Designing a minibinder against an Abi family protein from Gammaproteobacteria

Target sequence: MKFTKSPLTIEQQICLLKDRGMAIEDEALAAHYLKHLNYYRLCAYWLPFEQDHANHHFRDGTSFQAVLNLYIFDRELRLLCLIPSI

Starting binder, 92 residues: GISRKVLKRLRELIAEGQKKIAEVKKEMKNGSPEEQEIVVNKPILEQKDKFLELISDPEFPEEWKKIIKERLERIMKFIDESMRRAEEILSQ

Predicted complex (target, then binder):
């Protein structure tokens, strides 16, 4: 496991994602989710959009909105799994 | 009480949704942002419609309907506008 030497600010995280090829139309929305879920949790949802996991560059057309929609759907399904236990 | 038929149907729709997530993750391709959003959103909207059909069943428990409806409303909040815009752009 590798640790960064200093934590990135939210703005720096957005710049990094854009440099890797992610389209981020609504940066305030991206900042909100990066802040409240953190980079690690969202990373699991953009990994399928990477061309090469070693270089972390995204496939053409990758957008934060598509990544977010996938996360939201997965989260809502997991919450629905809890209904029968109550 | 909850009928076994309703519970089985709920579990089947959840599993189907999980399968759709796995398929989206496996079939990512190069394209425009609009095309990628449609690839992600279309199967989500299909699954949302099946959940809406499920909660229209009179045998379905009212307390569960409320929860499912709230979860679907959150999904719709993020998807409907982006889907409309993407389809409009691609139809040009």
């Amino acid at each position: 496991m590798k640790f960064t030497k200093s934590p990135l600010t939210i703005e720096q995280q957005i710049c990094l994602l854009k440099d890797r090829g992610m389209a981020i139309e609504d940066e305030a929305l991206a900042a909100h989710y990066l802040k409240h879920l953190n980079y690690y949790r969202l990373c699991a949802y953009w990994l399928p959009f990477e061309q090469d996991h070693a270089n972390h560059h995204f496939r053409d057309g990758t957008s934060f909105q598509a990544v977010l929609n996938l996360y939201i759907f997965d989260r809502e399904l997991r919450l629905l799994c809890l209904i029968p236990s109550i | 009480g909850i009928s076994r038929k309703v519970l089985k149907r709920l579990r089947e729709l959840i599993a189907e949704g999980q399968k759709k997530i796995a398929e989206v993750k496996k079939e990512m391709k190069n394209g425009s942002p609009e095309e990628q959003e449609i690839v992600v959103n279309k199967p989500i909207l299909e699954q949302k419609d099946k959940f809406l059909e499920l909660i229209s069943d009179p045998e379905f428990p009212e307390e569960w309907k409320k929860i499912i409806k709230e979860r679907l409303e959150r999904i719709m909040k993020f998807i409907d506008e982006s889907m409309r815009r993407a389809e409009e752009i691609l139809s040009q």

Every structure and binding outcome here is a computed prediction, not a measurement.

Problem. The first candidate is L10K/I67Y. Binder Leu10, in helix 1, has no steady target contact, while Ile67, in helix 3, rests on target Ile83. Is this predicted to be a poorer binder than the starting design?

Solution. Yes, far poorer, and it cannot be placed confidently. A charge near the target's nonpolar Leu80 and Ile83 could be costly, as could a bulky tyrosine. The start remains the working design.

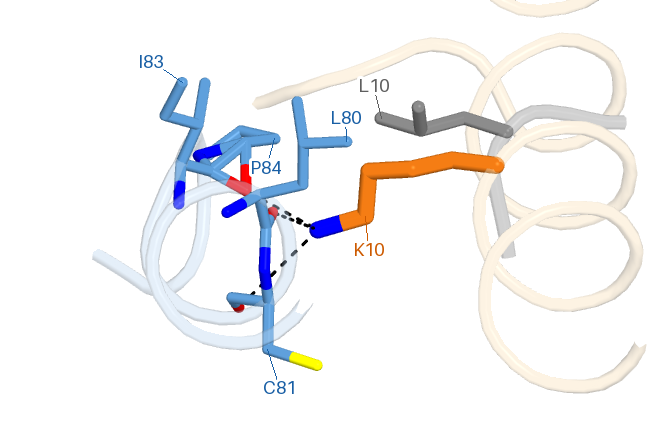
L10K near target Leu80, Ile83 and Pro84, with the old side chain gray, the new one orange and target residues blue. Dashes in these pictures mark polar contacts in a single prediction; the text goes by what most predictions agree on, which may be fewer bonds.

Problem. In V40T/I75T/R85Q, binder Val40 in helix 2 contacts target Leu70. In helix 3, Ile75 meets target Phe73 and Glu76, and Arg85 forms a salt bridge with target Glu25. Harmful or helpful?

Solution. Very harmful, the prediction suggests, with no reliable pose. Putting hydroxyls into nonpolar contacts and removing a charge pair could each contribute. The candidate is dropped.

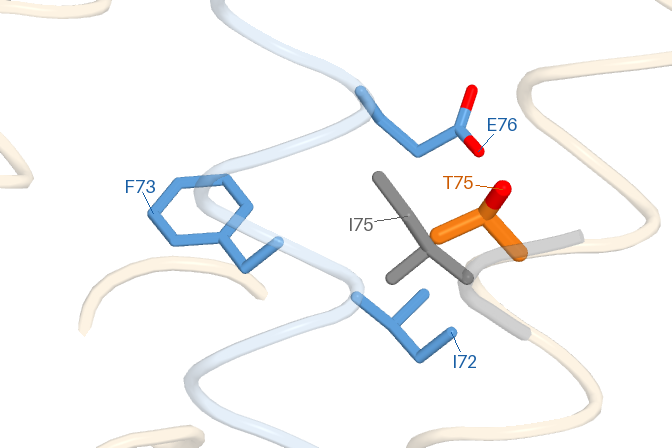
I75T, laid onto the earlier pose, beside target Ile72, Phe73 and Glu76.

Problem. Binder Phe78, in helix 3, lies against target Tyr33, Leu68 and Ile72. Tighter or looser binding after F78K?

Solution. Neither, really, in the model. Lysine keeps only the Ile72 contact, so the aromatic ring seems dispensable. The working design stays.

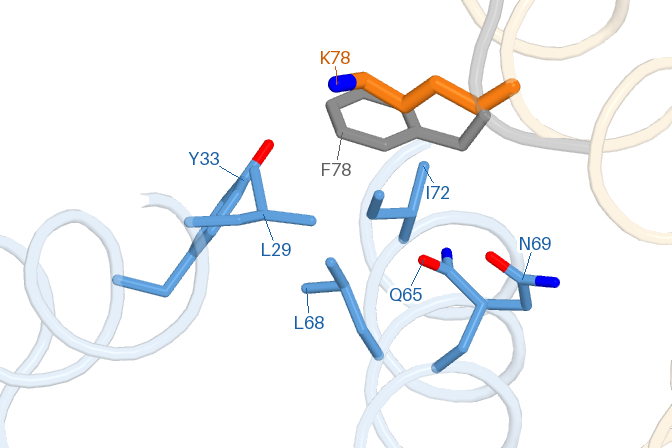
F78K with target Tyr33, Leu68 and Ile72.

Problem. L10F/F78N changes the same Phe78 together with binder Leu10, which makes no lasting contact. Would you estimate that it strengthens, weakens or preserves binding?

Solution. Strengthens, by this computed estimate. Phe10 reaches target Leu80, Ile83 and Pro84, while Asn78 only grazes target Gln65. Covering more nonpolar surface is a plausible benefit, though neither substitution is tested alone. This becomes the working design.

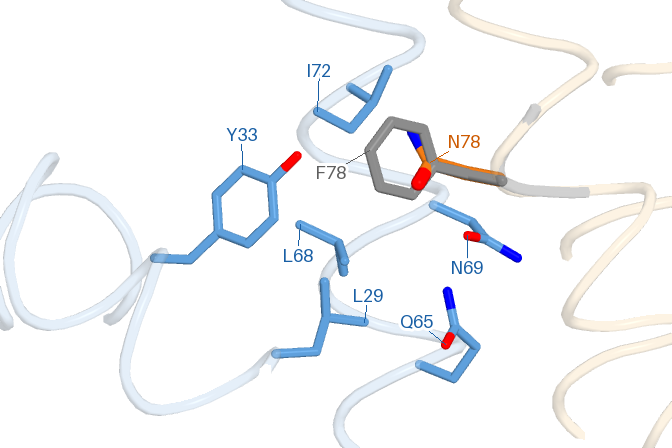
F78N among target Tyr33, Gln65, Leu68 and Ile72.

Problem. Consider K29S/E37Y/I44N. Binder Lys29, in a loop, brushes target Asp60. In helix 2, Glu37 hydrogen-bonds to target Ser63 and contacts Gln65 and Ala66, while Ile44 sits on target Phe73. Does predicted binding improve?

Solution. No, it declines sharply, and the pose becomes uncertain. Asparagine would be a poor partner for the Phe73 ring, but the other substitutions may share the blame. None is kept.

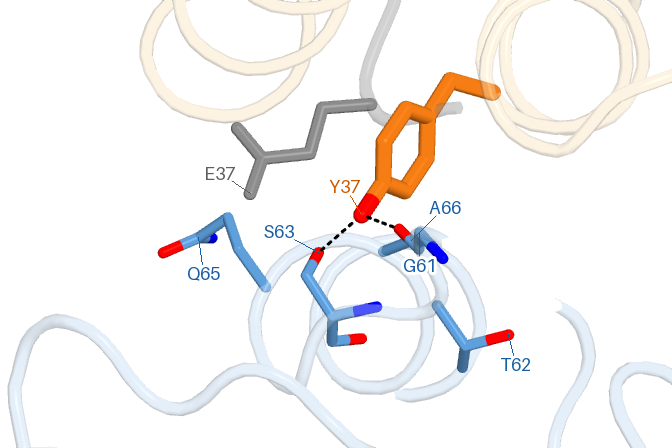
E37Y near target Ser63, Gln65 and Ala66.

Problem. W64V/R71A/N78D alters helix 3. Binder Trp64 covers target Ile83 and Pro84, Arg71 pairs with target Glu76 and lies along Leu79 and Leu80, and Asn78 grazes target Gln65. Is this modelled as a poorer binder than the working design?

Solution. No, an equivalent one. Val64 finds target Ile86, Ala71 still touches Glu76, and Asp78 makes only glancing contacts. Binder Arg74 takes over the salt bridge to Glu76, which may cushion the loss of Arg71. The candidate is not adopted.

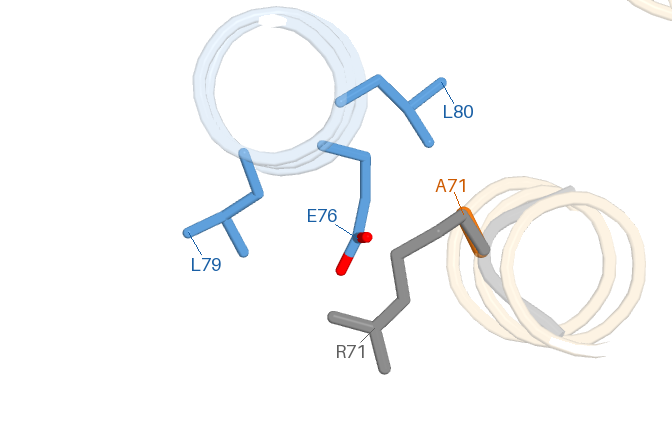
R71A beside target Glu76, Leu79 and Leu80.

Problem. Binder Glu88, near the end of helix 3, has no steady contact with the target. Is E88K harmful or helpful?

Solution. Neither, going by the prediction. Lys88 also stays clear of the target, which probably explains why reversing the charge matters so little. Glu88 stays.

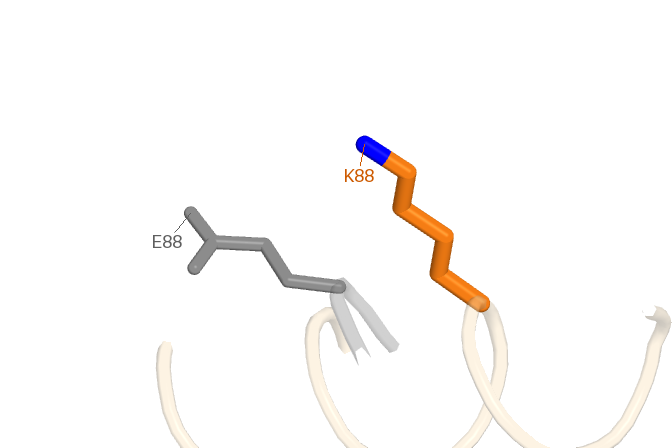
E88K, with the old binder laid onto the new pose and no target residue close enough to draw.

Problem. In helix 1, binder Phe10 contacts target Leu80, Ile83 and Pro84, and Arg11 just reaches Pro84. Tighter or looser after F10L/R11Q?

Solution. Neither, as computed. Leu10 retains only Ile83, and Gln11 has no regular partner. This cautions against crediting the earlier gain to Phe10 alone. The working design is unchanged.

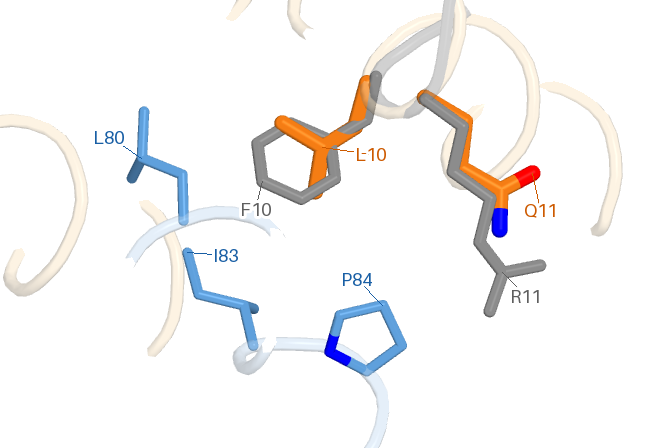
F10L/R11Q near target Leu80, Ile83 and Pro84.

Problem. I75L/I89T also falls in helix 3, where binder Ile75 meets target Phe73 and Glu76, and Ile89 is off the interface. What is your estimate: strengthened, weakened or preserved binding?

Solution. Preserved, by the model's estimate. Leu75 contacts target Ile72 and Phe73, and Thr89 remains apart from the target. Leucine presumably supplies nonpolar bulk much as isoleucine does. Neither is carried forward.

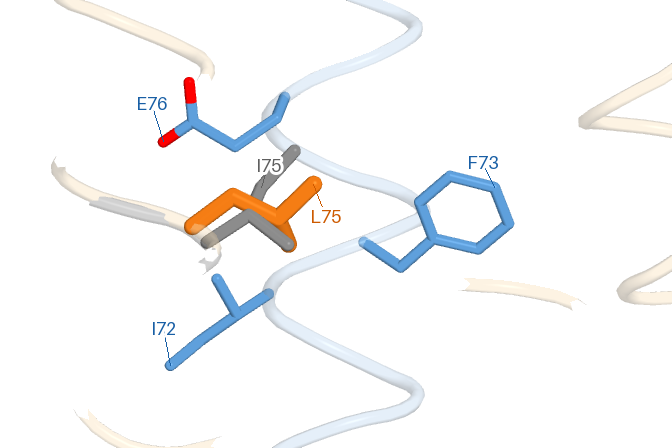
I75L with target Ile72, Phe73 and Glu76.

Problem. Binder Gly31, in the loop between helices 1 and 2, makes backbone hydrogen bonds with the backbone of target Asp60 and Gly61. Does G31V improve predicted binding?

Solution. Yes, it improves. The backbones of binder Val31 and Lys29 now bond to target Arg59, while binder Asn30 and Gln36 give up their bonds to Asp60. Valine restricts the backbone more than glycine and may favor this new alignment of the loops. G31V joins the working design.

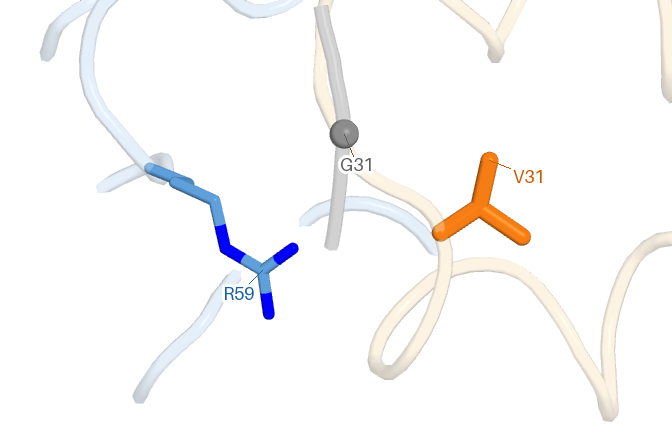
G31V beside target Arg59, with the old binder laid onto the new pose.

Problem. Q18I/F51L/I68F places a substitution in each helix. Binder Gln18 skims target Leu77 and Cys81, Phe51 presses on target Leu77 and Leu80, and Ile68 contacts target Leu80 and Ile83. Is the result expected to be a poorer binder?

Solution. Yes, much poorer. Ile18 only skims Leu77, and Leu51 scarcely reaches its two leucine partners. Phe68 keeps the old contacts, but binder Phe10 loses Ile83. The patch may depend on side-chain shape as well as hydrophobicity, although no single cause is isolated. The candidate is set aside.

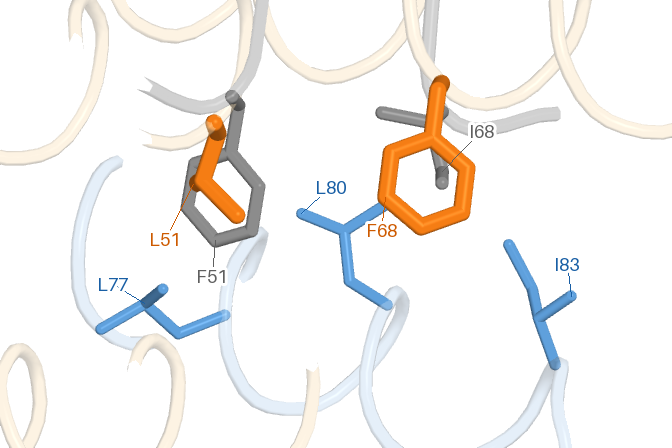
I68F and F51L with target Leu77, Leu80 and Ile83.

Problem. Binder Glu37 now contacts target Ser63, Gln65 and Ala66, Val40 contacts target Asn69 and Leu70, and Arg85 pairs with target Glu25. Is E37T/V40I/R85D harmful or helpful?

Solution. Harmful, according to the prediction. Thr37 and Asp85 lose their hold on the target, and Ile40 shifts to target Phe49 and Ala66. Shorter side chains may fail to reach, and aspartate cannot replace a positive partner for Glu25. The working design stands.

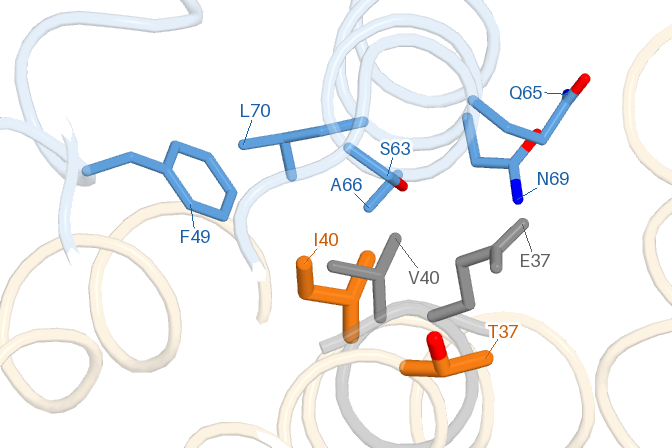
V40I and E37T near target Phe49, Ser63, Gln65, Ala66, Asn69 and Leu70.

Problem. E37R/L52E/E81P changes binder Glu37, still against target Ser63, Gln65 and Ala66, along with Leu52 in helix 2 and Glu81 in helix 3, neither of which steadily touches the target. Tighter or looser?

Solution. Tighter, in the model. Arg37 forms a salt bridge with target Glu25 and hydrogen-bonds to Ser63 and Gln65. Glu52 stays off the interface, and Pro81 brushes Gln65. Arginine's reach and charge offer the likeliest explanation, though the substitutions arrive together. All three enter the working design.

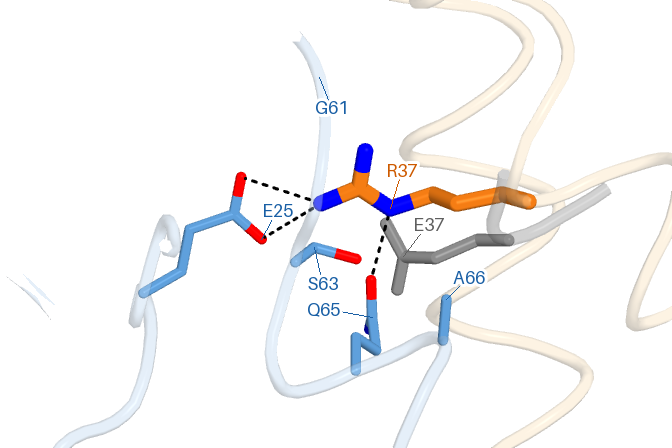
E37R with target Glu25, Ser63 and Gln65.

Problem. Binder Phe10 covers target Leu80, Ile83 and Pro84, while Ser82 in helix 3 touches target Gln65 and hydrogen-bonds to Asn69. Would you expect F10L/S82I to strengthen, weaken or preserve binding?

Solution. The computed estimate is that it weakens. Leu10 keeps only Ile83, Ile82 makes no steady contact, and the salt bridge from binder Arg85 to target Glu25 disappears. Since F10L was tolerated in an earlier background, suspicion falls on replacing serine's small hydrogen-bonding side chain. Both are discarded.

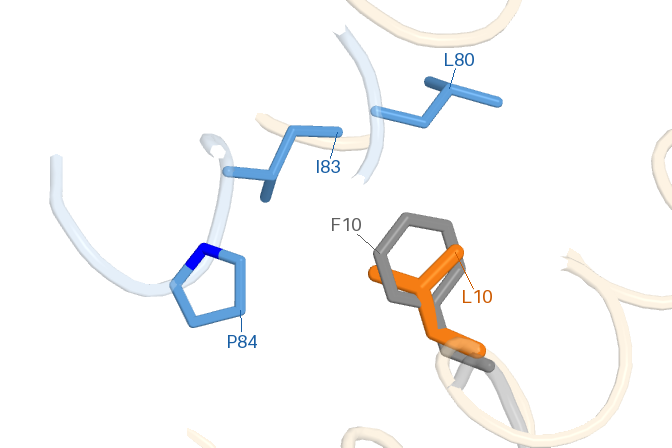
F10L beside target Leu80, Ile83 and Pro84.

Problem. Binder Gly17, in helix 1, lies just within reach of target Phe73 and Leu77. Arg71 pairs with target Glu76 and contacts Leu79 and Leu80. Does G17F/R71N improve predicted binding?

Solution. No, it falls steeply, and no trustworthy pose emerges. Arg71 was replaced by alanine earlier without a net loss, so crowding by a ring at position 17 is the likelier cause, though asparagine may contribute. The working design is retained.

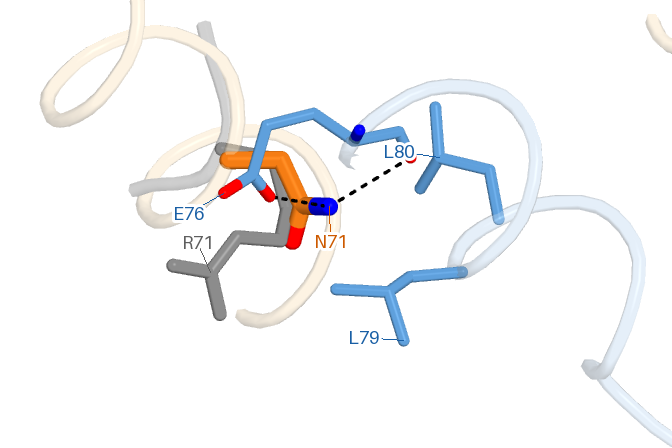
R71N with target Glu76, Leu79 and Leu80.

Problem. Binder Arg37 forms a salt bridge with target Glu25 and hydrogen bonds with Ser63 and Gln65. Is the R37Y candidate predicted to be a poorer binder?

Solution. Yes, a poorer one. Tyr37 rests on target Gln65 and Ala66 without those polar bonds, and binder Ser82 loses its bond to target Asn69. This lone substitution supports the idea that arginine's charge and hydrogen bonding suit the site. Arg37 stays.

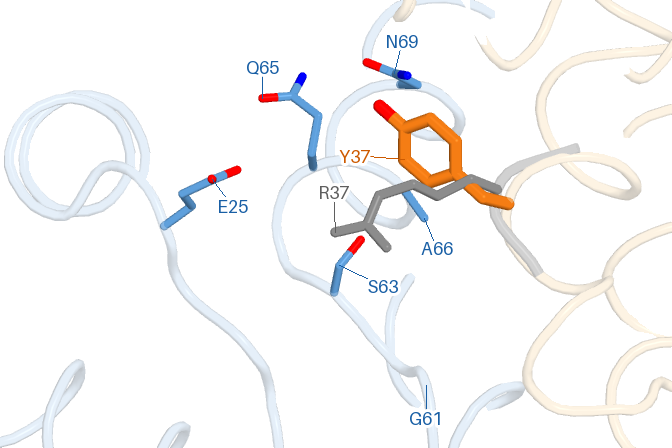
R37Y near target Glu25, Ser63, Gln65 and Ala66.

The best design carries L10F/G31V/E37R/L52E/F78N/E81P. It has a confidently modelled interface and is predicted to bind far better than the start.

Final sequence: GISRKVLKRFRELIAEGQKKIAEVKKEMKNVSPEEQRIVVNKPILEQKDKFEELISDPEFPEEWKKIIKERLERIMKNIDPSMRRAEEILSQ

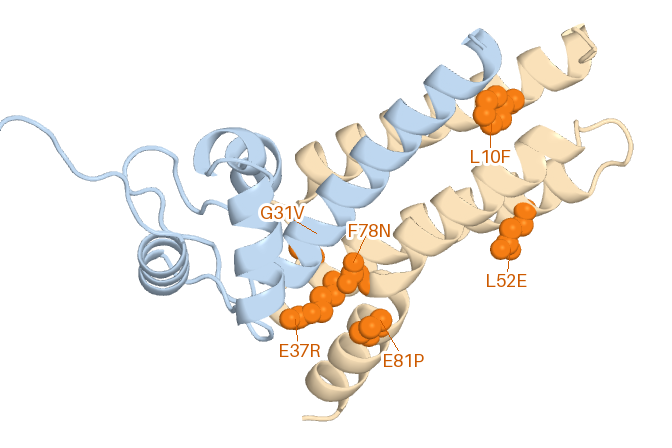
The whole final complex, with the target pale blue, the binder pale orange and side chains that differ from the start as orange spheres.

The predictions favor well-fitted nonpolar side chains along the target's helical surface from Leu70 to Pro84. Binder Val40 covers target Leu70, while Ile21, Ile44 and Ile75 gather around target Phe73, with leucine also tolerated at 75. Binder Phe10, Ile14, Phe51, Ile67 and Ile68 cover the patch containing target Leu77, Leu80 and Ile83. Most of these assignments rest on contacts and combined substitutions, so individual contributions remain uncertain.

Around target Glu25, Ser63, Gln65 and Asn69, the predictions favor polar partners: arginine at binder position 37, and probably arginine at 85 and serine at 82. A positive side chain at binder position 71 or 74 can pair with target Glu76. In the binder's loop, valine at 31 is preferred to glycine and comes with backbone bonds to target Arg59. Binder positions 78 and 88 appear permissive.

The models argue against tyrosine at binder position 37 and, less directly, against bulk at 17, isoleucine at 82, reshaping 51 and 68 together, and polar replacements at the nonpolar contacts made by 40, 44 and 75.